# Side-chain edits in a nanobody designed against an acyl dehydratase

The target was an acyl dehydratase from Actinomycetes, possibly a single domain of the full protein. Its sequence was: MTLDTQTYAVTRADLVAYAEASGDHNPIHQDEDVARSVGLPGVIAHGMYTMALAARAVATWFPGAEVVSLGCKFTSPVVVPAEGAVDVVVAGEVKSSEDGLTTVALTVTSAGQKVLGMPKAVVRADG

The starting nanobody had the sequence: QVQLQESGGGLVQPGGSLRLSCAASGTLSSLIFMGWYRQAPGKERELVASILNESRTKYAESVEGRFTISRDNVKNTLYLQMNSLKPEDTAMYYCRDIELDSWGQGTQVTVSS

This is the structural model for those sequences.
């Protein structure tokens, strides 16, 4: 079963807010010169922020359900422009539903690139 | 959490070669954005090479053309091939997961006659 695709606009201000909330002040997420100095194409979103957007999509599809697990690997950065936003697109497909647990295969992309590798969520239904 | 373990350092003559390895373990490491750093006695730790994904690399000017960073995603291992070694390459070499800001313990490379 294919779920409705969720699209989230991500800005530099969002990353500043996430850094304050999470305590992850790694300058690759705010400072363009530092990011480029270590080989990045620009400022990138925190990998955990991208996972949080995937979790938000799951919560949108399954209101009230408990997200039991959300696993993935980081594959490509989300490059966030100095002005404006970049989209993070979360698509989902229900793979199985058994014993009150639903497994969702996710596809998370930005700028046409997969940014999470093999993302999968398991939710406990009827939360 | 990622845990990083370097190996492959040692004593080598000028002009020689070494290959450093960094084995990664842990629950969230993907080795997507990794780097090798070095620290010579009395100097600050400096970036030697970084790799994003499998192909986007950056090298310090002093090592470009002589060192090659690479990775094996099946083995979760980062490599640094060091050729044409010079005495000024003598340093403690560290593996870093740049996204997670995690460091290995380091491996010593000594280039001397």
């Amino acid at each position: 079963m294919t779920l409705d695709t969720q699209t989230y606009a991500v800005t530099r201000a969002d990353l500043v807010a996430y850094a304050e909330a999470s305590g992850d002040h790694n300058p690759i997420h705010q400072d363009e010169d530092v990011a480029r100095s270590v080989g990045l194409p620009g400022v990138i979103a925190h990998g955990m922020y991208t996972m949080a957007l995937a979790a938000r999509a799951v919560a949108t599809w399954f209101p009230g359900a408990e997200v039991v697990s959300l696993g993935c690997k980081f594959t490509s950065p989300v490059v966030v422009p100095a002005e404006g936003a970049v989209d993070v697109v979360v698509a989902g497909e229900v793979k199985s539903s058994e014993d009150g647990l639903t497994t969702v295969a996710l596809t998370v992309t930005s700028a046409g690139q997969k940014v999470l590798g093999m993302p999968k969520a398991v939710v406990r239904a009827d939360g | 959490q990622v845990q990083l373990q370097e190996s492959g350092g040692g004593l080598v003559q000028p002009g020689g070669s070494l290959r450093l390895s960094c084995a990664a373990s842990g629950t969230l490491s993907s080795l997507i954005f990794m780097g090798w750093y070095r620290q010579a006695p009395g100097k600050e730790r400096e970036l030697v090479a970084s790799i994003l994904n499998e192909s986007r690399t950056k090298y310090a000017e002093s090592v470009e053309g002589r060192f090659t960073i690479s990775r094996d995603n099946v083995k979760n291992t980062l490599y640094l091939q060091m050729n044409s070694l010079k005495p000024e390459d003598t340093a403690m070499y560290y593996c870093r997961d740049i996204e997670l800001d995690s460091w290995g313990q380091g491996t010593q490379v000594t280039v001397s006659s």

Residues are numbered sequentially along each chain, without an antibody numbering scheme. All structures and binding effects described here were computed, and however reasonable they seem, none was measured.

In the starting model, CDR1 lay along a target strand and the loop after it, with Ser30 and Ile32 against the target's Phe74 and Ile32 also against Thr75. The binder's Phe33, framework Leu47 and CDR2 gathered around the target segment from Ser37 to Pro41, where Ser50 and Arg56 hydrogen-bonded to the backbones of Val38 and Gly39. Binder Leu52 bridged the target's Leu40 and Pro77. In CDR3, the backbone of Ile98 bonded to target Asn26, and Glu99 bonded to the backbone of target Gly47. Each variant was made from, and compared with, the best design up to that point, called the baseline.

1. The edit R56Y lowered predicted affinity. In CDR2, Arg56 had hydrogen-bonded to the backbone of target Gly39 and rested against Pro41, whereas tyrosine only grazed Gly39. Binder Ile98 gained contact with target Ile28, but the rigid ring was apparently a poor fit beside this loop.

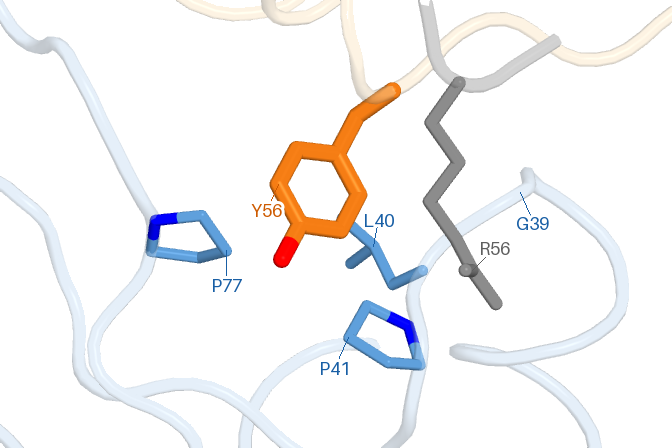
R56Y near target Gly39, Leu40 and Pro41, with the old side chain in gray, the new one in orange and target residues in blue. Here and below, any dashes link polar atoms that lie close in one sampled model; the discussion ignores those that don't recur across predictions.

2. With L52N, predicted binding was greatly reduced. Leu52 of CDR2 had joined two nonpolar target side chains, Leu40 and Pro77, and the variant could not be placed reliably on the target. Asparagine is close to leucine in size, but its amide needs hydrogen-bond partners that such a patch probably cannot supply.

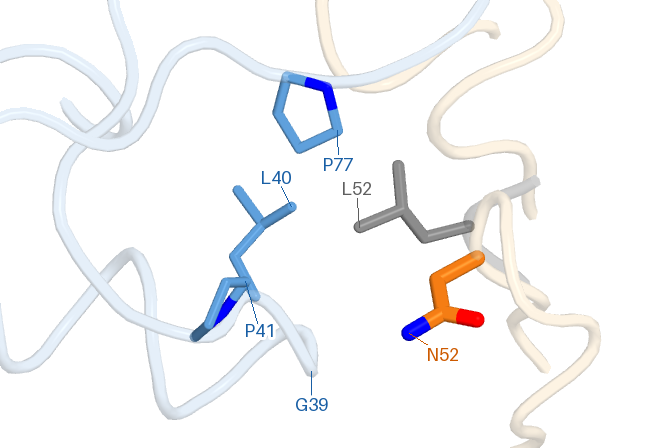
L52N beside target Leu40, Pro41 and Pro77.

3. The combination S29A, I32L and L100H was expected to enhance affinity, and it became the baseline. In CDR1, Leu32 kept the contacts with target Phe74 and Thr75 and extended them to Ser76 and Pro77. Binder Ala29 and His100, at positions previously without lasting contacts, brushed target Lys73 and Asn26 respectively, while Glu99 settled against target Ile28 and His29. Leucine's wider coverage was a plausible cause, though this variant alone could not apportion the credit.

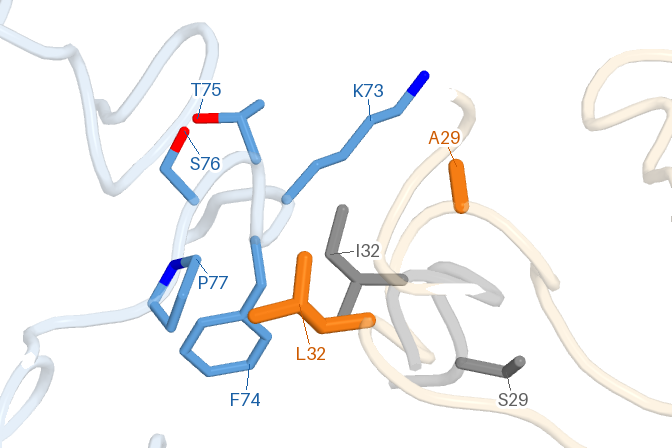
I32L and S29A along the target segment from Lys73 to Pro77.

4. Together, L32H, L52G and I98A lowered predicted affinity sharply and left the binding mode uncertain. The edits put a polar ring where Leu32 had covered target Phe74 to Pro77, removed the side chain bridging Leu40 and Pro77, and shortened Ile98, whose backbone had bonded to target Asn26. Loss of nonpolar surface in all three CDRs was a likely explanation.

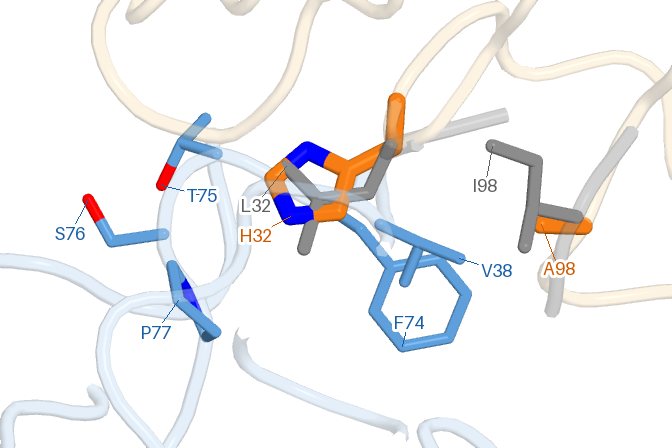
L32H and I98A with target Val38 and Phe74 to Pro77, the variant overlaid on the baseline pose.

5. Restoring isoleucine with L32I reduced predicted binding. The side chain still met target Phe74 and Thr75 but no longer reached Ser76 or Pro77, and a new hydrogen bond from binder Asn53 to target Ser76 did not compensate. Because these residues are isomers, the comparison pointed to shape: leucine branches one carbon farther from the backbone, which seemed to suit this surface.

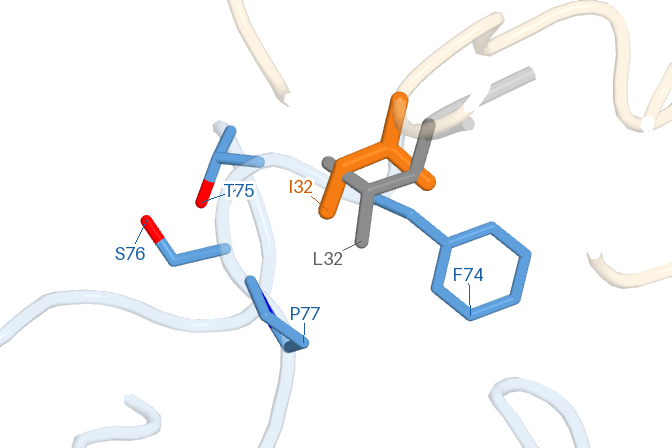
L32I against target Phe74, Thr75, Ser76 and Pro77.

6. S30F raised predicted affinity and was carried forward. In the baseline, Ser30 of CDR1 had made only glancing contact with target Phe74. Phenylalanine lay against that ring and reached the helix bearing Gly47, Met48 and Met51, while binder Ala29 gained a backbone-to-backbone hydrogen bond with Phe74. Flexible methionines pack well around aromatic rings, so the edit probably filled a hydrophobic site and steadied the loop.

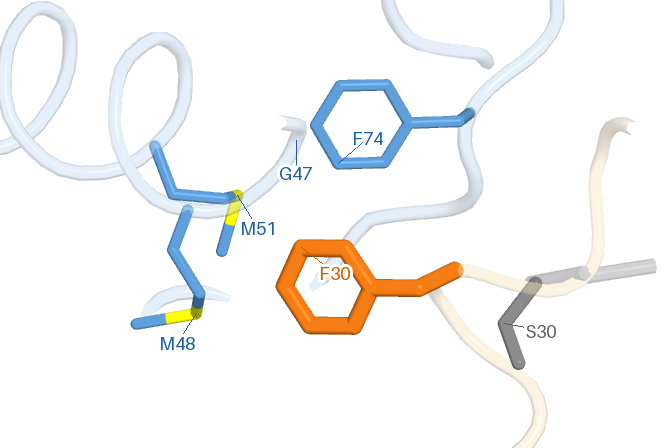
S30F among target Gly47, Met48, Met51 and Phe74.

7. For L32V, predicted affinity was lower. Valine, like isoleucine, reached target Phe74 and Thr75 but missed Ser76 and Pro77. The binder also lost the hydrogen bonds from Ala29 and Asn53 to the backbones of target Phe74 and Thr75, and Phe30 left target Gly47. A shorter side chain here appeared to unsettle its neighbors.

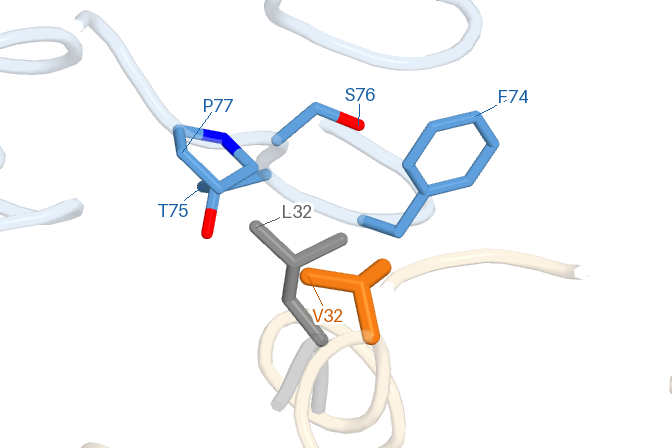
L32V beside the target segment from Phe74 to Pro77.

8. Three CDR2 edits, S50E, L52Y and N53P, were expected to reduce affinity severely, and no dependable model of the complex emerged. Ser50 and Asn53 had bonded to the backbones of target Val38 and Thr75, with Leu52 on the nonpolar patch between them. Glutamate added length and charge, tyrosine added bulk, and proline had no hydrogen to donate. Any of these could have disrupted the fit.

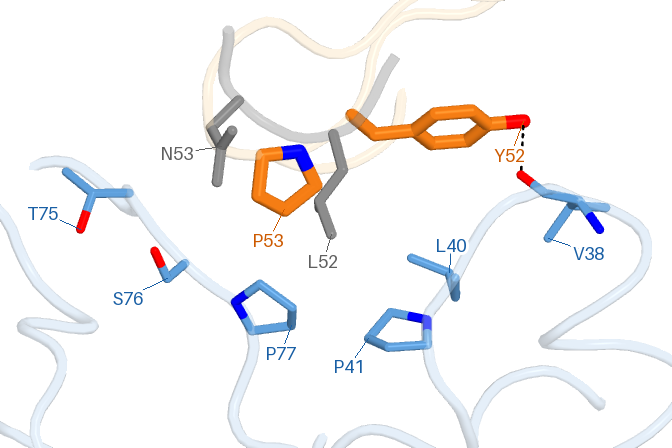
L52Y and N53P near target Val38, Leu40, Pro41 and Thr75 to Pro77.

9. R56T left predicted binding essentially unchanged, so the baseline kept arginine. Threonine gave up the hydrogen bond to target Gly39 and the contact with Pro41. Elsewhere, binder Asn76 gained a bond to target Lys73, and binder Asn53 lost its bond to Thr75. Arginine's contacts therefore seemed dispensable, and their loss alone did not explain the tyrosine result in variant 1.

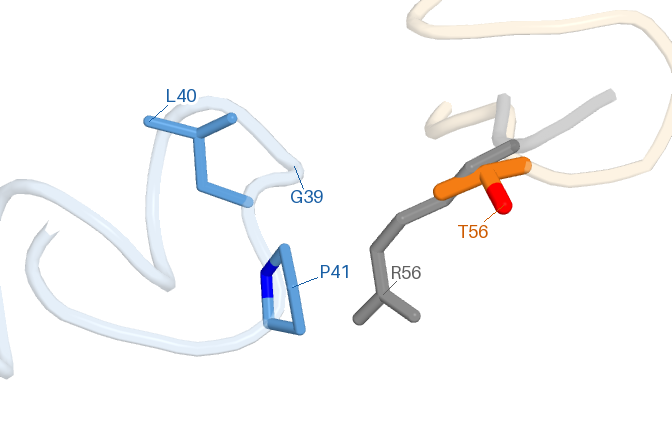
R56T next to target Gly39, Leu40 and Pro41.

10. When S50M, R56Q and K58H were combined, predicted affinity fell steeply. These CDR2 positions had lined the target from Ser37 to Pro41, with Lys58 lying across Ser37, Val38 and Gly39, but the variant had no well-defined position. Since position 56 had tolerated threonine, suspicion fell more on the loss of the small Ser50 hydroxyl or the flexible Lys58 chain, though neither was tested alone.

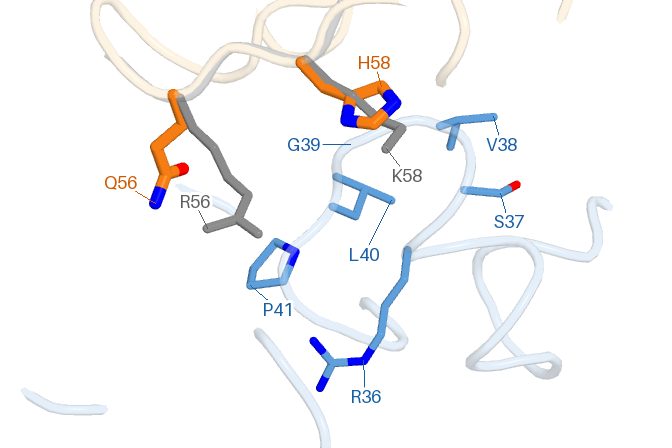
K58H and R56Q along target Arg36 to Pro41, with the variant superimposed on the baseline pose.

11. The set A29V, L32Y and L52I greatly reduced predicted binding. Binder Val29 touched target Cys72 but lacked alanine's backbone bond to Phe74. Tyr32 lost target Ser76, Ile52 kept Leu40 but lost Pro77, and Phe30 slipped off Gly47. All three replacements could still pack against the target, which suggested that shape mattered here as well as hydrophobicity.

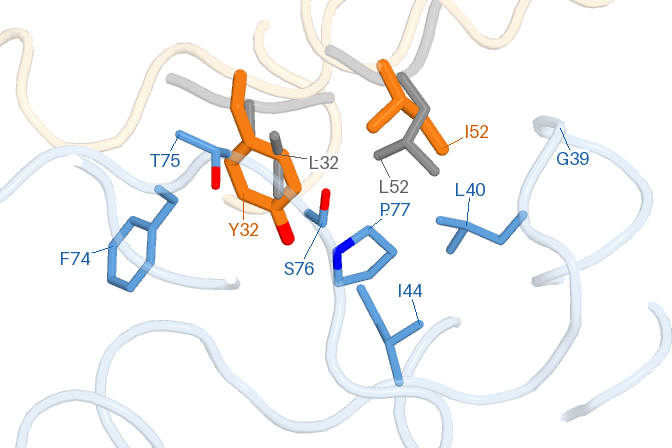
L32Y and L52I with target Leu40, Ile44 and Phe74 to Pro77.

12. F33I improved predicted binding and gave a new baseline. Phe33 of CDR1 had touched target Val38, Gly39 and Leu40, whereas isoleucine touched only Leu40. Binder Ile98 now met Val38, and Lys58 moved off it. The smaller side chain may have let the surfaces settle together more comfortably, but the contacts gave no clear reason for the gain.

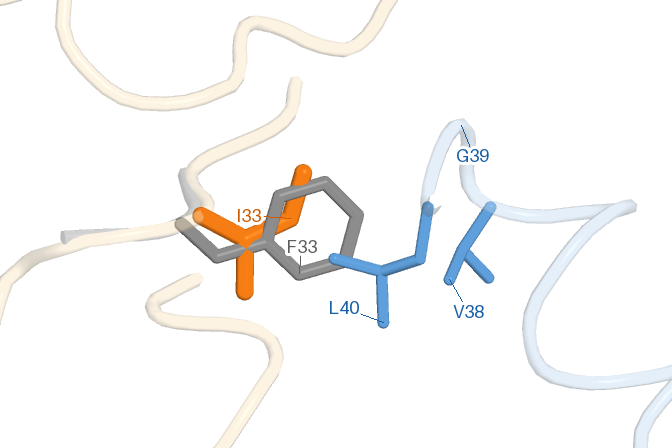
F33I facing target Val38, Gly39 and Leu40.

13. Predicted affinity was lower with A29P, L32I and L52A. Proline, which has no backbone NH, lost the bond from binder position 29 to target Phe74. Ile32 shifted onto target Ile44 and Gly47, keeping Thr75 and Pro77, and Ala52 retained Pro77 but not Leu40. Binder Phe30 traded Phe74 for Thr75, and Asn53 lost its hold on Thr75. CDR1 seemed to have slid along the target, although no one edit could be held responsible.

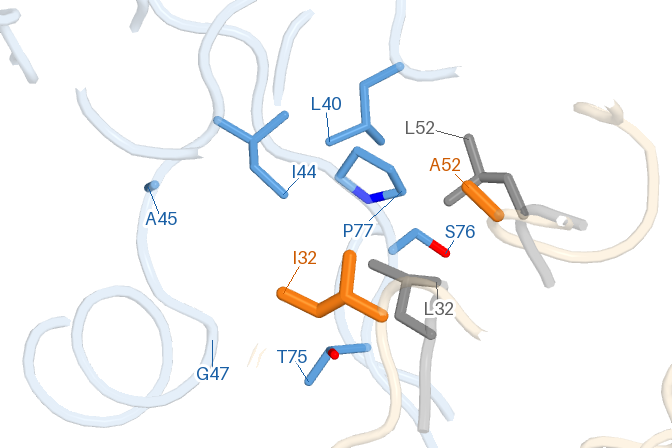
L32I and L52A near target Leu40, Ile44, Gly47 and Thr75 to Pro77.

14. On its own, L52Y was expected to reduce affinity. Tyrosine kept leucine's contacts with target Leu40 and Pro77 and added Gly39 and Pro41. However, binder Phe30 withdrew from target Gly47 and Met51, and Asn53 exchanged its bond to the Thr75 backbone for one to Ser76. The larger ring probably gained its local contacts at the expense of the fit elsewhere.

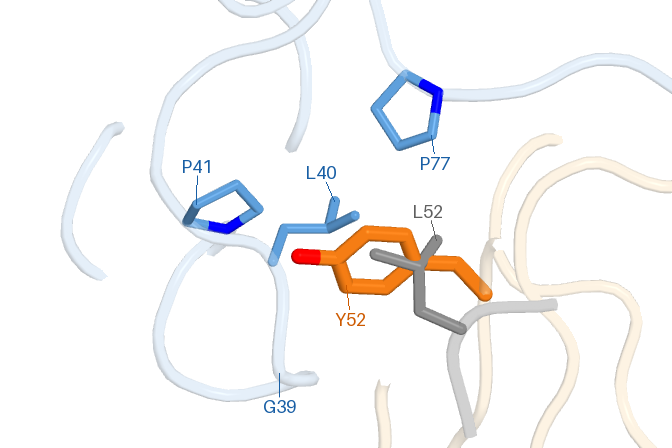
L52Y among target Gly39, Leu40, Pro41 and Pro77.

15. A29S, F30S and I33F, which returned three CDR1 positions to their starting residues, reduced predicted binding. Ser29 bonded to target Lys73 instead of the Phe74 backbone, and Ser30 only skimmed those residues, leaving the methionine site empty. Phe33 again covered target Val38 and Gly39, and binder Ile98 lost Val38. The result agreed with the separate gains from Phe30 and Ile33.

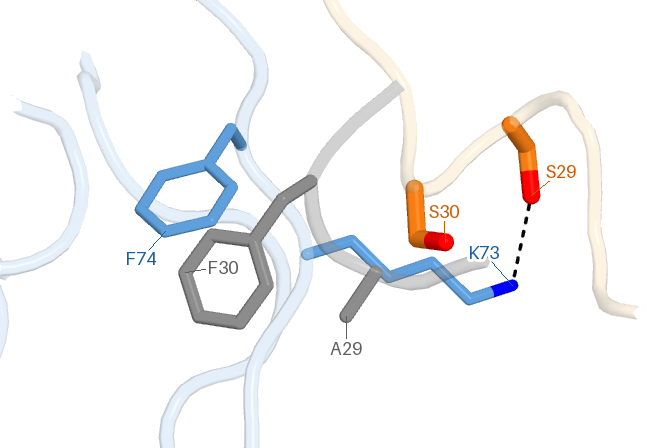
F30S and A29S beside target Lys73 and Phe74, with the baseline binder overlaid on the variant's pose.

16. The CDR3 edit E99V gave a lower predicted affinity. Glu99 had lain against target Ile28 and His29 and hydrogen-bonded to the backbone of Gly47. Valine preserved only the bond from its own backbone to target Asn26. It was evidently too short to reach the other partners, and it had no polar group to offer Gly47.

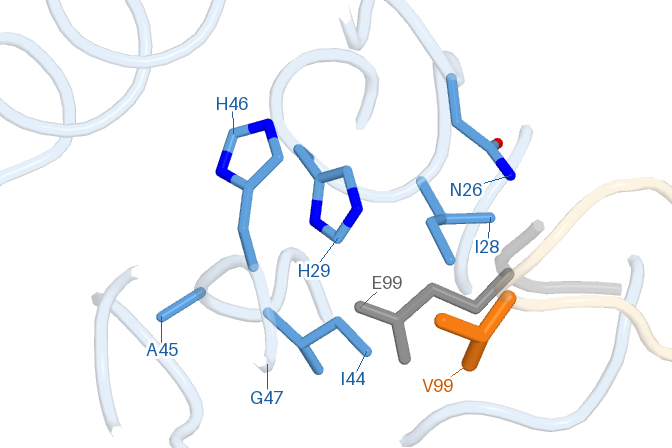
E99V with target Asn26, Ile28, His29 and Ile44 to Gly47.

17. Combining F30S, S50D and L52A produced a large drop in predicted affinity, with no convincing arrangement of the complex. The edits removed the ring from the target's methionine site, shortened the bridge between Leu40 and Pro77, and placed a carboxylate where serine had bonded to the Val38 backbone. Several supports were probably weakened at once.

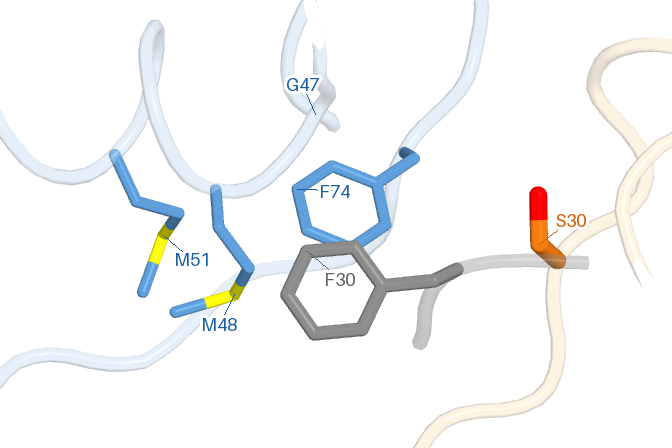
F30S near target Gly47, Met48, Met51 and Phe74.

18. With E99Y, predicted binding was much reduced. Tyrosine maintained the hydrogen bonds to target Asn26 and Gly47, stayed against His29, and exchanged Ile28 for Ile44. Binder Phe30 lost target Met51, and Asn53 no longer packed against Thr75. These modest changes did not fully explain so large a penalty. Taken with the valine result, they suggested that glutamate's charge or slender shape mattered.

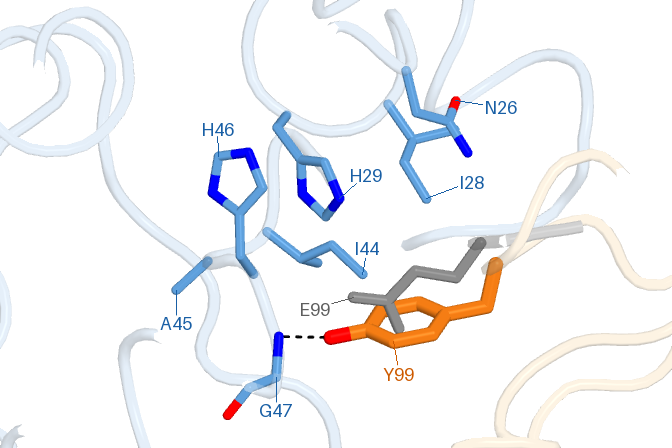
E99Y surrounded by target Asn26, Ile28, His29 and Ile44 to Gly47.

19. L32Q, I98Y and E99D together were expected to reduce affinity greatly, and the binder's placement became uncertain. Glutamine brought a polar group to the target's Phe74 to Pro77 surface, tyrosine added bulk beside Val38, and aspartate kept the charge with less reach toward Gly47. Their separate effects could not be resolved.

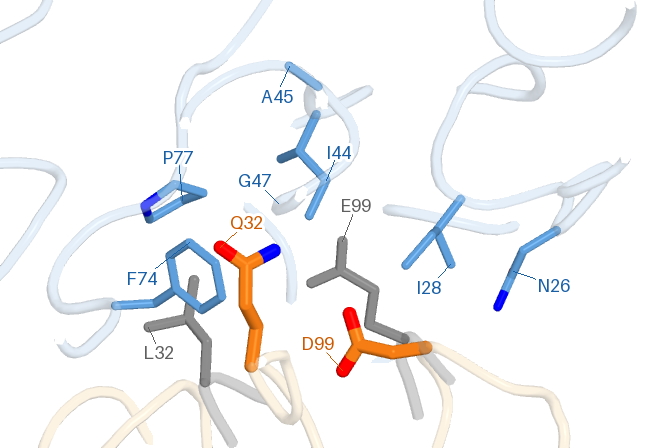
L32Q and E99D with target Asn26, Ile28, Ile44, Gly47, Phe74 and Pro77.

The best design was variant 12, which carried S29A, S30F, I32L, F33I and L100H. Its predicted affinity was far higher than that of the starting nanobody, and its interface was modelled with confidence. Its sequence was: QVQLQESGGGLVQPGGSLRLSCAASGTLAFLLIMGWYRQAPGKERELVASILNESRTKYAESVEGRFTISRDNVKNTLYLQMNSLKPEDTAMYYCRDIEHDSWGQGTQVTVSS

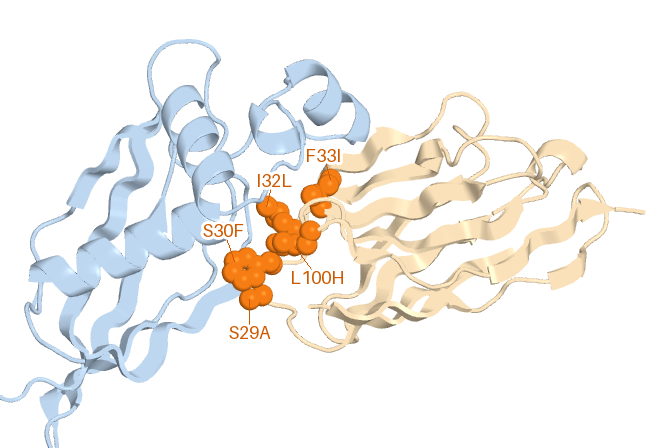
The final complex, with the target in pale blue, the binder in pale orange and side chains that differ from the start as orange spheres.

For this target, the predictions favored a closely fitted nonpolar CDR1: phenylalanine at binder position 30 for the site formed by target Gly47, Met48, Met51 and Phe74, leucine at 32 to span Phe74 to Pro77, and isoleucine rather than phenylalanine at 33 against Leu40. They also favored leucine at 52 between target Leu40 and Pro77, and glutamate at 99 reaching past Ile28 and His29 to the Gly47 backbone. Binder Ala29, Ser50, Asn53 and Ile98 supplied further hydrogen bonds and Lys58 added packing, but these residues, like His100, were changed only in combinations, so their individual value remained uncertain. Position 56 accepted arginine or threonine.

The modelled results argued against isoleucine or valine at binder position 32, asparagine at 52, valine at 99, and tyrosine at 52, 56 or 99. They favored adding bulk where the target had room, as at position 30, and choosing side chains elsewhere whose shape left the neighboring contacts intact.